Editing a nanobody against an MgtE intracellular domain protein

The target was the magnesium transporter MgtE intracellular domain-containing protein from Candidatus Woesebacteria.

Target sequence: MSKLFYDHLITLDNLEREISKITETPEEKEEIWQIIDEMVHHRVLGCILDRLPKEHHHQFLSLFYECPYDEKILQFIEELVEDDIEDLIKKETKVFSQEILQEIFRKG

Starting nanobody, numbered sequentially along the chain: QVQLQESGGGLVQAGGSLRLSCAASGSTFSFLDMGWYRQAPGKQRELVAHSILEGYLEYADSVKGRFTISRDNAKNTVYLQMNSLKPEDTAVYYCNAKRVTAGGEPSQYWGQGTQVTVSS

A model of the two together, with the target as the first chain:
């Protein structure tokens, strides 16, 4: 079950497979995934905050920190943002995944 | 586990300035959503400022234009520069950190607080 309102919009399966190839222990893999999870969170919040009018930022953050899995959070954002926020989140996380894959391949 | 330590509070005359500091330890600082809250005697704790991600700053209306939140990731420290202080700014100021991951539950951490007293 998703723990965040946007979890259903993101797919990191390819990145997970590539990280598993370069890590030797479950502990090492978990450490890397913690960092990736935090980076994804910041990328998604950035997408939303860039587009949500500033006067609504406090309410959004209050809803999110109160109950981060609440489906009503997306509804709240979609009523206030003209862009297709779900599509933007999908695109941003895809770009992020590609950036990390390029970094893995660059190092070797 | 995140540990927060505030400093820089004190007594100041109205119109004066103070800079509060909050040092964080125990976790990756750059991923923390940092903020300052305050609580005056007999009142509820209220938000003063948030530093949410790099570049997303939020302020209470009562402090806009007078207070500035900033971060130094190299020192794992968040600051609150308080200018043009008023007696109504008198309160205990608390540092707050929030951490949320894509698949995780939110965590919230508080410092012990630092007293700011603004005399008339």
């Amino acid at each position: 079950m998703s723990k965040l309102f946007y979890d259903h919009l993101i797919t990191l399966d390819n990145l997970e497979r590539e990280i598993s190839k370069i890590t030797e222990t479950p502990e090492e893999k978990e450490e890397i995934w913690q960092i990736i999870d935090e980076m994804v969170h910041h990328r998604v919040l950035g997408c939303i905050l860039d587009r949500l009018p500033k006067e609504h930022h406090h309410q959004f953050l209050s809803l999110f920190y109160e109950c981060p899995y609440d489906e009503k959070i997306l509804q709240f954002i979609e009523e206030l943002v003209e862009d297709d926020i779900e599509d933007l989140i999908k695109k941003e996380t895809k770009v992020f995944s590609q950036e990390i894959l390029q970094e893995i391949f660059r190092k070797g | 586990q995140v540990q927060l330590q505030e400093s820089g509070g004190g007594l100041v005359q109205a119109g004066g300035s103070l800079r509060l500091s909050c040092a964080a330890s125990g976790s990756t600082f750059s991923f923390l959503d940092m903020g300052w809250y305050r609580q005056a005697p007999g009142k509820q704790r209220e938000l003063v400022a948030h530093s949410i991600l790099e570049g997303y700053l939020e302020y209470a209306d009562s402090v806009k234009g007078r207070f500035t939140i900033s971060r130094d990731n190299a020192k794992n420290t968040v600051y609150l520069q308080m200018n043009s202080l008023k007696p109504e700014d008198t309160a205990v100021y608390y540092c707050n950190a929030k951490r949320v991951t894509a698949g995780g539950e939110p965590s919230q951490y508080w410092g012990q607080g630092t007293q700011v007293t603004v005399s008339s």

All structures and effects on binding described here came from a prediction model, and none from a laboratory test.

The first design carried D33E, in the binder's CDR1, and was predicted to bind the target about as well as the starting sequence. The model could not place the nanobody reliably with either aspartate or glutamate here, so there were no dependable contacts to compare. The starting sequence remained the parent.

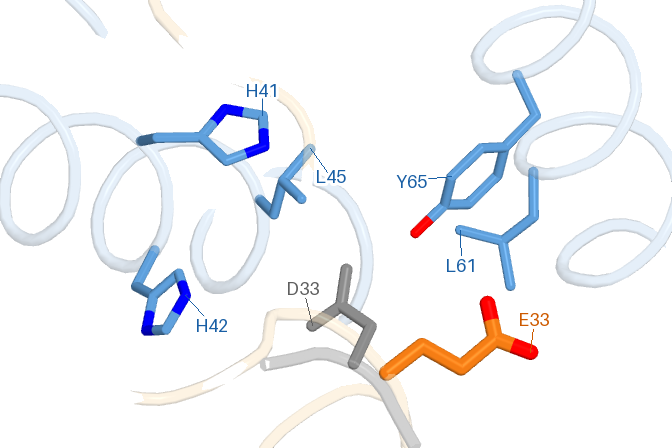
D33E near target His41, His42, Leu45, Leu61 and Tyr65, with the old side chain in gray, the new one in orange and target residues in blue. In every panel, a dashed line is a polar contact in that particular model; some don't hold up in repeat predictions, and the text doesn't count them.

In the model, P106A in CDR3 appeared to leave the binder better at binding the target. The nanobody now settled into a defined position, with its Ala106 just brushing target Tyr65 and Pro68. So light a touch hardly explained the gain. Proline restricts the backbone, and removing it may have let the loop take a more suitable shape. This design became the parent sequence.

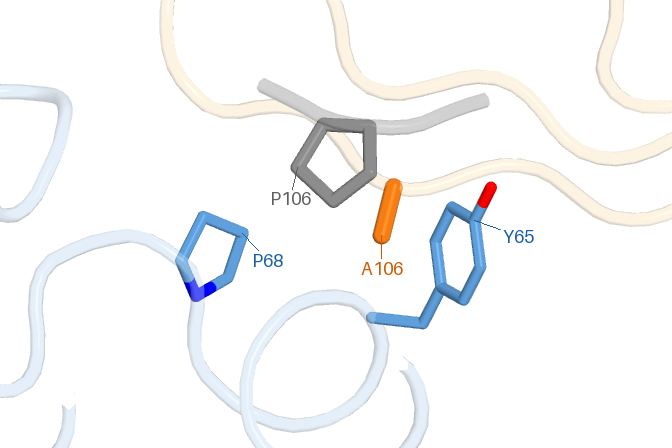
P106A beside target Tyr65 and Pro68.

Setting V100L, also in CDR3, against the parent sequence gave the parent a large advantage in predicted binding. The binder's Val100 had rested against target Phe64, Tyr65 and Pro68 while its backbone hydrogen-bonded to target His41. With leucine, the model no longer found a reliable placement for the nanobody. Leucine is just as hydrophobic but is longer and branches farther from the backbone, which suggested that shape mattered here. The edit was dropped.

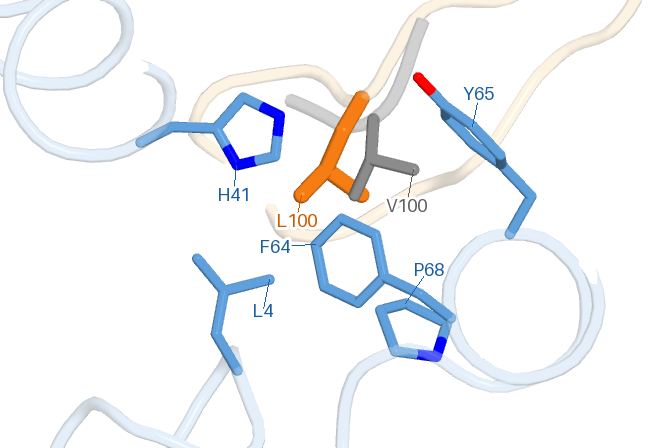
V100L with target Leu4, His41, Phe64, Tyr65 and Pro68.

Against the target, the V100A variant was predicted to perform far worse than the parent sequence. The complex again became uncertain, leaving no dependable counterpart to valine's contacts. With both a larger and a smaller side chain disfavored, the likely reading was that valine fitted the space closely, or that its branch next to the backbone helped hold the loop in shape. Val100 stayed.

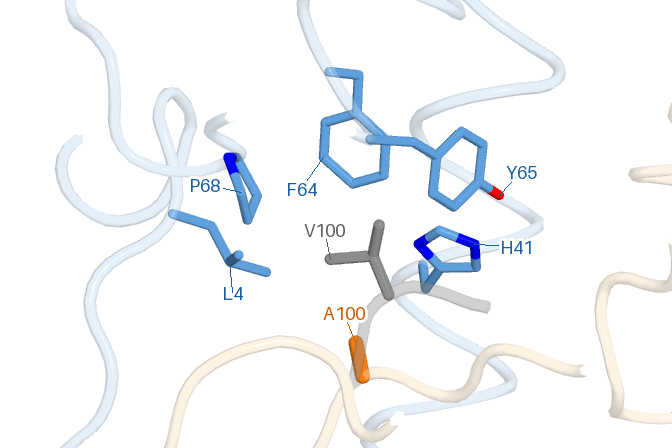
V100A with target Leu4, His41, Phe64, Tyr65 and Pro68.

The computed effect of K98F, near the start of CDR3, was beneficial for affinity. The binder's Lys98 had leaned only on target Tyr65, whereas phenylalanine reached target His41, Phe64, Tyr65 and Pro68. That patch is made of rings, which probably suited a flat, nonpolar side chain better than a flexible, charged one.

The nanobody also shifted on the target. Its Asp33 gained hydrogen bonds to target His41 and His42, and its Phe31 met target Ile35. In exchange, binder Tyr56 left target Asp50, and binder Val100 lost both its backbone bond to target His41 and its contact with Phe64. The gain may therefore have reflected the whole rearrangement. K98F was carried forward.

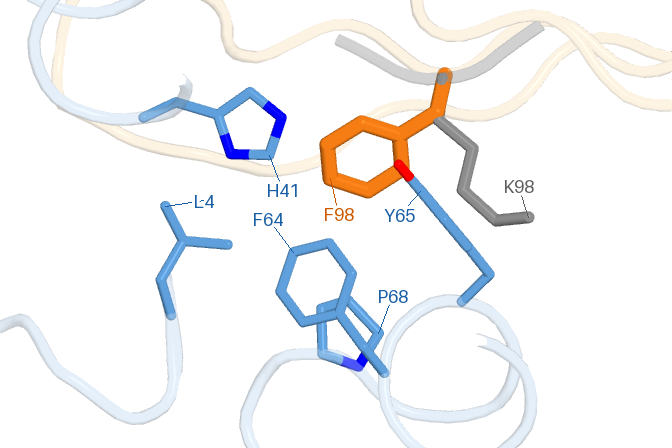
K98F with target Leu4, His41, Phe64, Tyr65 and Pro68, with the old binder laid onto the new pose.

F98Y in the binder was expected to lower affinity for the target. Tyrosine touched the same target residues as phenylalanine, but contacts disappeared elsewhere: binder Leu47 with target Leu61, binder Ala102 with target Glu30, and the backbone bond from binder Gly103 to target Lys3. The added hydroxyl found no hydrogen-bond partner on the target and may have nudged the binder out of position. The parent kept Phe98.

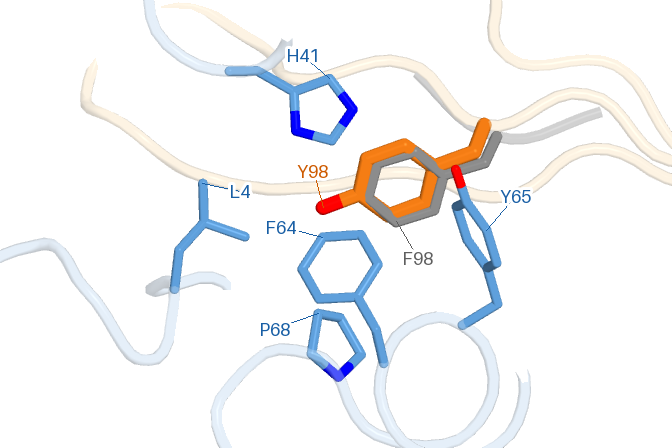
F98Y with target Leu4, His41, Phe64, Tyr65 and Pro68.

The T101S variant, altered in CDR3, was predicted to bind about as well as the parent sequence. Threonine and serine both only grazed target Gln34 and Asp37, so the missing methyl group seemed to have had little to do. The backbone bond between binder Gly103 and target Lys3 vanished here too, suggesting that its loss alone had not caused the setback with F98Y. Thr101 was retained.

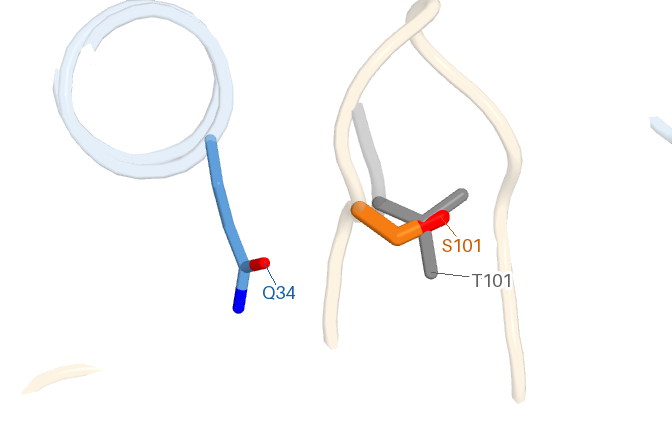
T101S beside target Gln34.

Tried again on the current parent, D33E appeared in the model to leave the binder no better or worse at binding. This time there were contacts to read. Both aspartate and glutamate hydrogen-bonded to target His41, His42 and Tyr65, although the packing moved from Tyr65 to His41. Binder Phe31, Ile52 and Tyr56 lost contact with target Ile35, Leu45 and Gly46, respectively. Keeping a carboxylate among these hydrogen-bond donors seemed to matter more than its exact reach. Asp33 stayed.

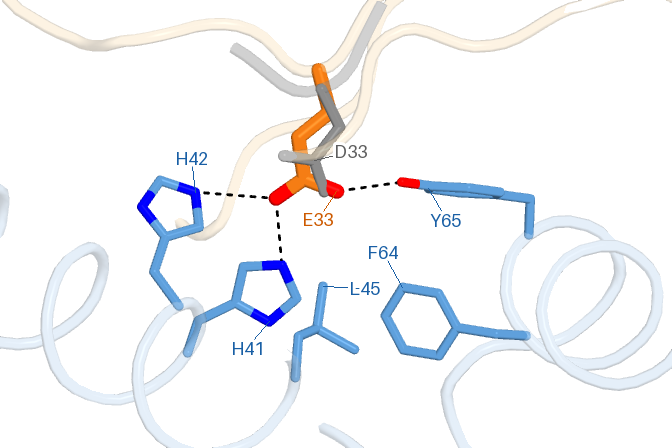
D33E with target His41, His42, Leu45, Phe64 and Tyr65.

Comparing L53I, in CDR2, with the parent sequence gave a tie in predicted binding. Either side chain lay against target His42, though the neighboring binder Ile52 lost its contact with target Leu45. The position seemed indifferent to where the side chain branched, and the parent was unchanged.

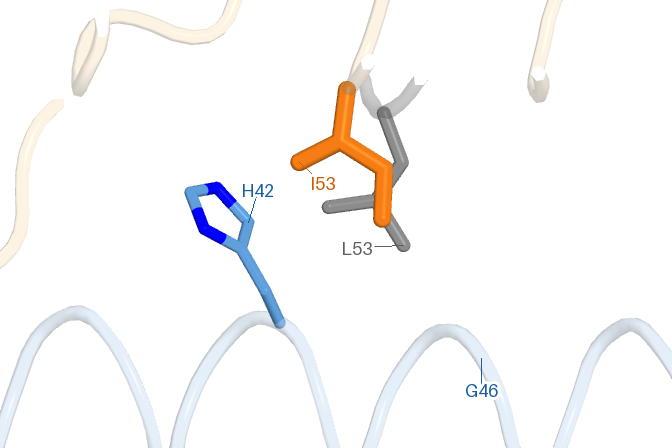
L53I beside target His42 and Gly46.

The CDR3 variant R99N was modelled as performing on par with the parent sequence. Arginine might have seemed a natural partner for target Glu38, but in this complex it only skimmed that residue and Gln34, as did asparagine. A new bond between the backbones of binder Ala106 and target Ser2 brought no evident benefit. Arg99 was kept.

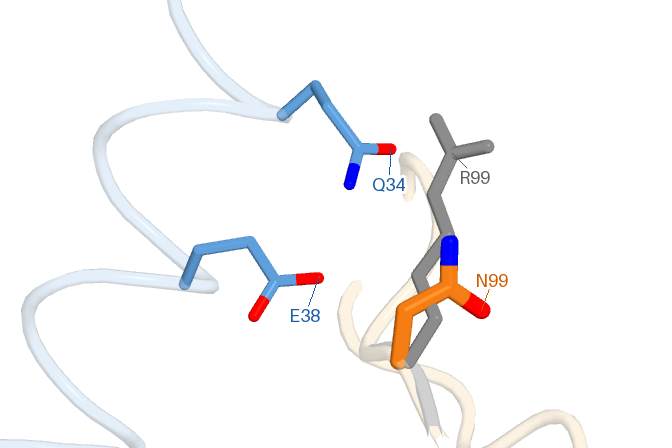
R99N beside target Gln34 and Glu38.

The predicted effect of D33F on affinity was strongly detrimental. Phenylalanine still lay against target Tyr65, but could not make aspartate's hydrogen bonds to it or to target His41 and His42. The nanobody shifted, pulling its Phe31 off target Ile35 and Glu38 and its Leu47 off target His58. New contacts from binder Leu32, Glu58 and Gln108, to target Leu45, His58 and Tyr65 respectively, did not compensate. Since glutamate had been tolerated, the likely cause was the loss of the carboxylate, perhaps compounded by the ring's bulk. The edit was discarded.

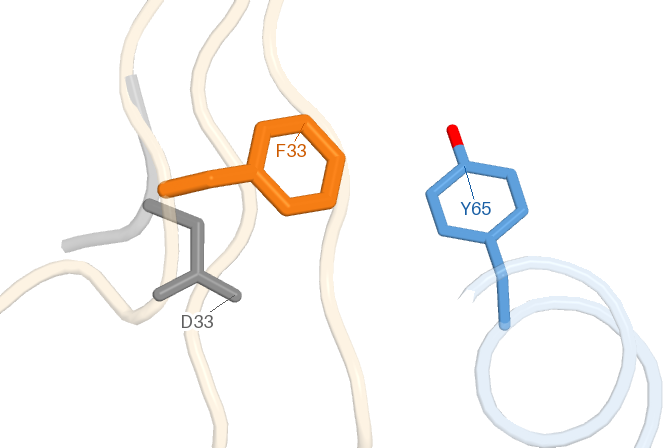
D33F beside target Tyr65, with the old binder laid onto the new pose.

L53G in the binder was expected to leave affinity for the target about intact. Without a side chain, the position kept only a faint contact with target His42, and binder Ile52 again came away from target Leu45. Together with L53I, this suggested that the leucine contributed little. The parent sequence stood.

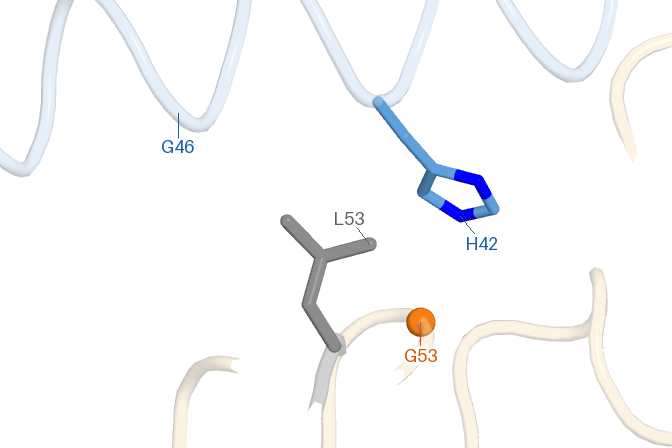
L53G beside target His42 and Gly46.

The I52L variant, changed at the adjacent CDR2 position, was predicted to bind better than the parent sequence. Isoleucine had touched target Leu45, Leu61 and Tyr65, while leucine kept Leu45 and otherwise turned to His42. Binder His50 took up the partners left behind, settling against target Leu61 and hydrogen-bonding to Tyr65, while binder Ala102 lost contact with target Gln34. Moving the side chain's branch outward may have let positions 50 and 52 share this surface more comfortably. This design became the parent.

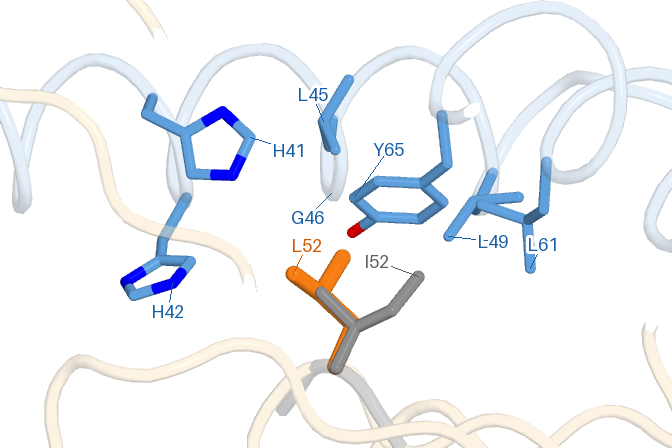
I52L with target His41, His42, Leu45, Gly46, Leu49, Leu61 and Tyr65.

In the model, Q108E near the end of CDR3 appeared to leave the binder far worse at binding. Gln108 had hydrogen-bonded to the backbone of target Tyr65, and with glutamate the nanobody had no reliable placement at all. The two side chains are nearly the same shape, but glutamine's amide can donate a hydrogen bond to a backbone carbonyl and a charged glutamate cannot. That difference, along with a new negative charge facing an acidic target, was a plausible cause. Gln108 stayed.

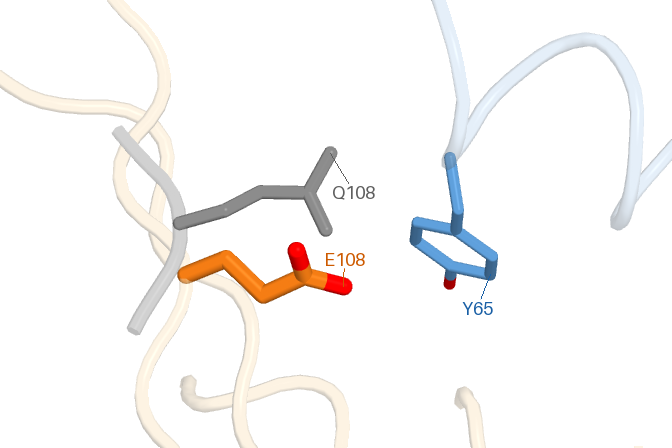
Q108E beside target Tyr65.

Weighing E58V+A106T against the parent sequence gave the variant the advantage in predicted binding. In CDR2, the binder's Glu58 had lain against target His57 and Leu61, and valine kept both while adding target His58. In CDR3, Ala106 had touched target Pro68 and shared a backbone bond with target Ser2. Threonine gave up that bond but reached target Leu4 as well as Pro68. Elsewhere, binder Ala102 regained target Gln34, and binder His50 lost its contact with target Leu61 and its bond to Tyr65.

Both new side chains offered methyl groups to partly nonpolar surfaces, which may have helped, but neither edit was tested alone and neither could take the credit. Both were carried forward.

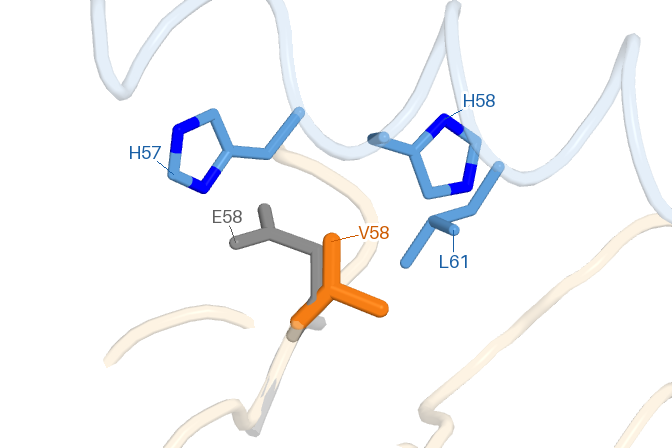
E58V with target His57, His58 and Leu61.

Repeated on this new parent, Q108E was again predicted to perform far worse against the target. The complex remained defined this time, but Glu108 made no lasting contact in place of glutamine's bond to the backbone of target Tyr65, and binder Ala102 lost target Glu30. The same result in a second background strengthened the inference that the neutral amide mattered. The edit was not kept.

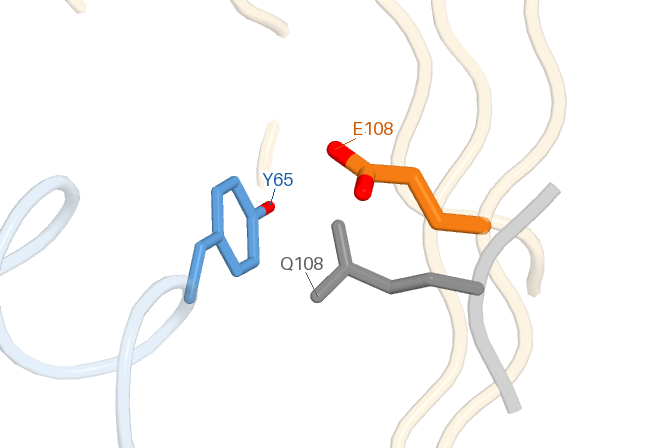
Q108E on the updated parent, beside target Tyr65.

The best design overall was I52L+E58V+K98F+P106T relative to the start, with position 106 having passed from proline through alanine to threonine. It was predicted to bind far better than the starting nanobody, and the model was confident in its interface.

Final sequence: QVQLQESGGGLVQAGGSLRLSCAASGSTFSFLDMGWYRQAPGKQRELVAHSLLEGYLVYADSVKGRFTISRDNAKNTVYLQMNSLKPEDTAVYYCNAFRVTAGGETSQYWGQGTQVTVSS

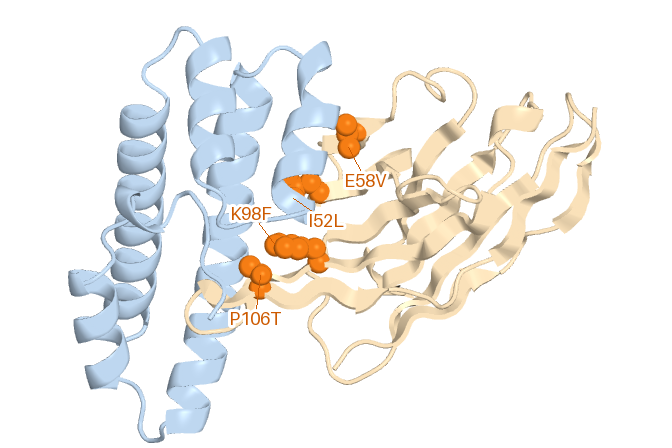
The final complex, with the target in pale blue, the binder in pale orange and the side chains that differ from the start as orange spheres.

For this target, the predictions favored a binder that matched the surface around target His41 and Tyr65 in both shape and chemistry. They preferred phenylalanine at binder position 98, against target His41, Phe64, Tyr65 and Pro68, and a carboxylate at 33, bonding to target His41, His42 and Tyr65. They also favored glutamine at 108, bonding to the target Tyr65 backbone, and valine at 100. That valine was tested only before the binder shifted, and ended up against target Leu4, Asp37 and His41.

Around that center, the model favored leucine at binder position 52 for target His42 and Leu45 and, as a pair, valine at 58 for target His57, His58 and Leu61 with threonine at 106 for target Leu4 and Pro68. Further contacts were never probed by edits: binder Leu47 with target His58 and Leu61, binder Tyr56 with target Gly46, Leu49 and Asp50, and the backbone of binder residues 102 to 104 with target Gln34 and Asp37. Binder positions 53, 99 and 101 tolerated the changes tried, although Arg99 formed a salt bridge with target Glu38 in the final complex and may have mattered more there.

The predictions argued against phenylalanine at binder position 33, lysine or tyrosine at 98, leucine or alanine at 100, proline at 106 and glutamate at 108. Several of these differed only subtly from the favored residue, so at the center of this interface even a conservative edit could carry a large predicted cost.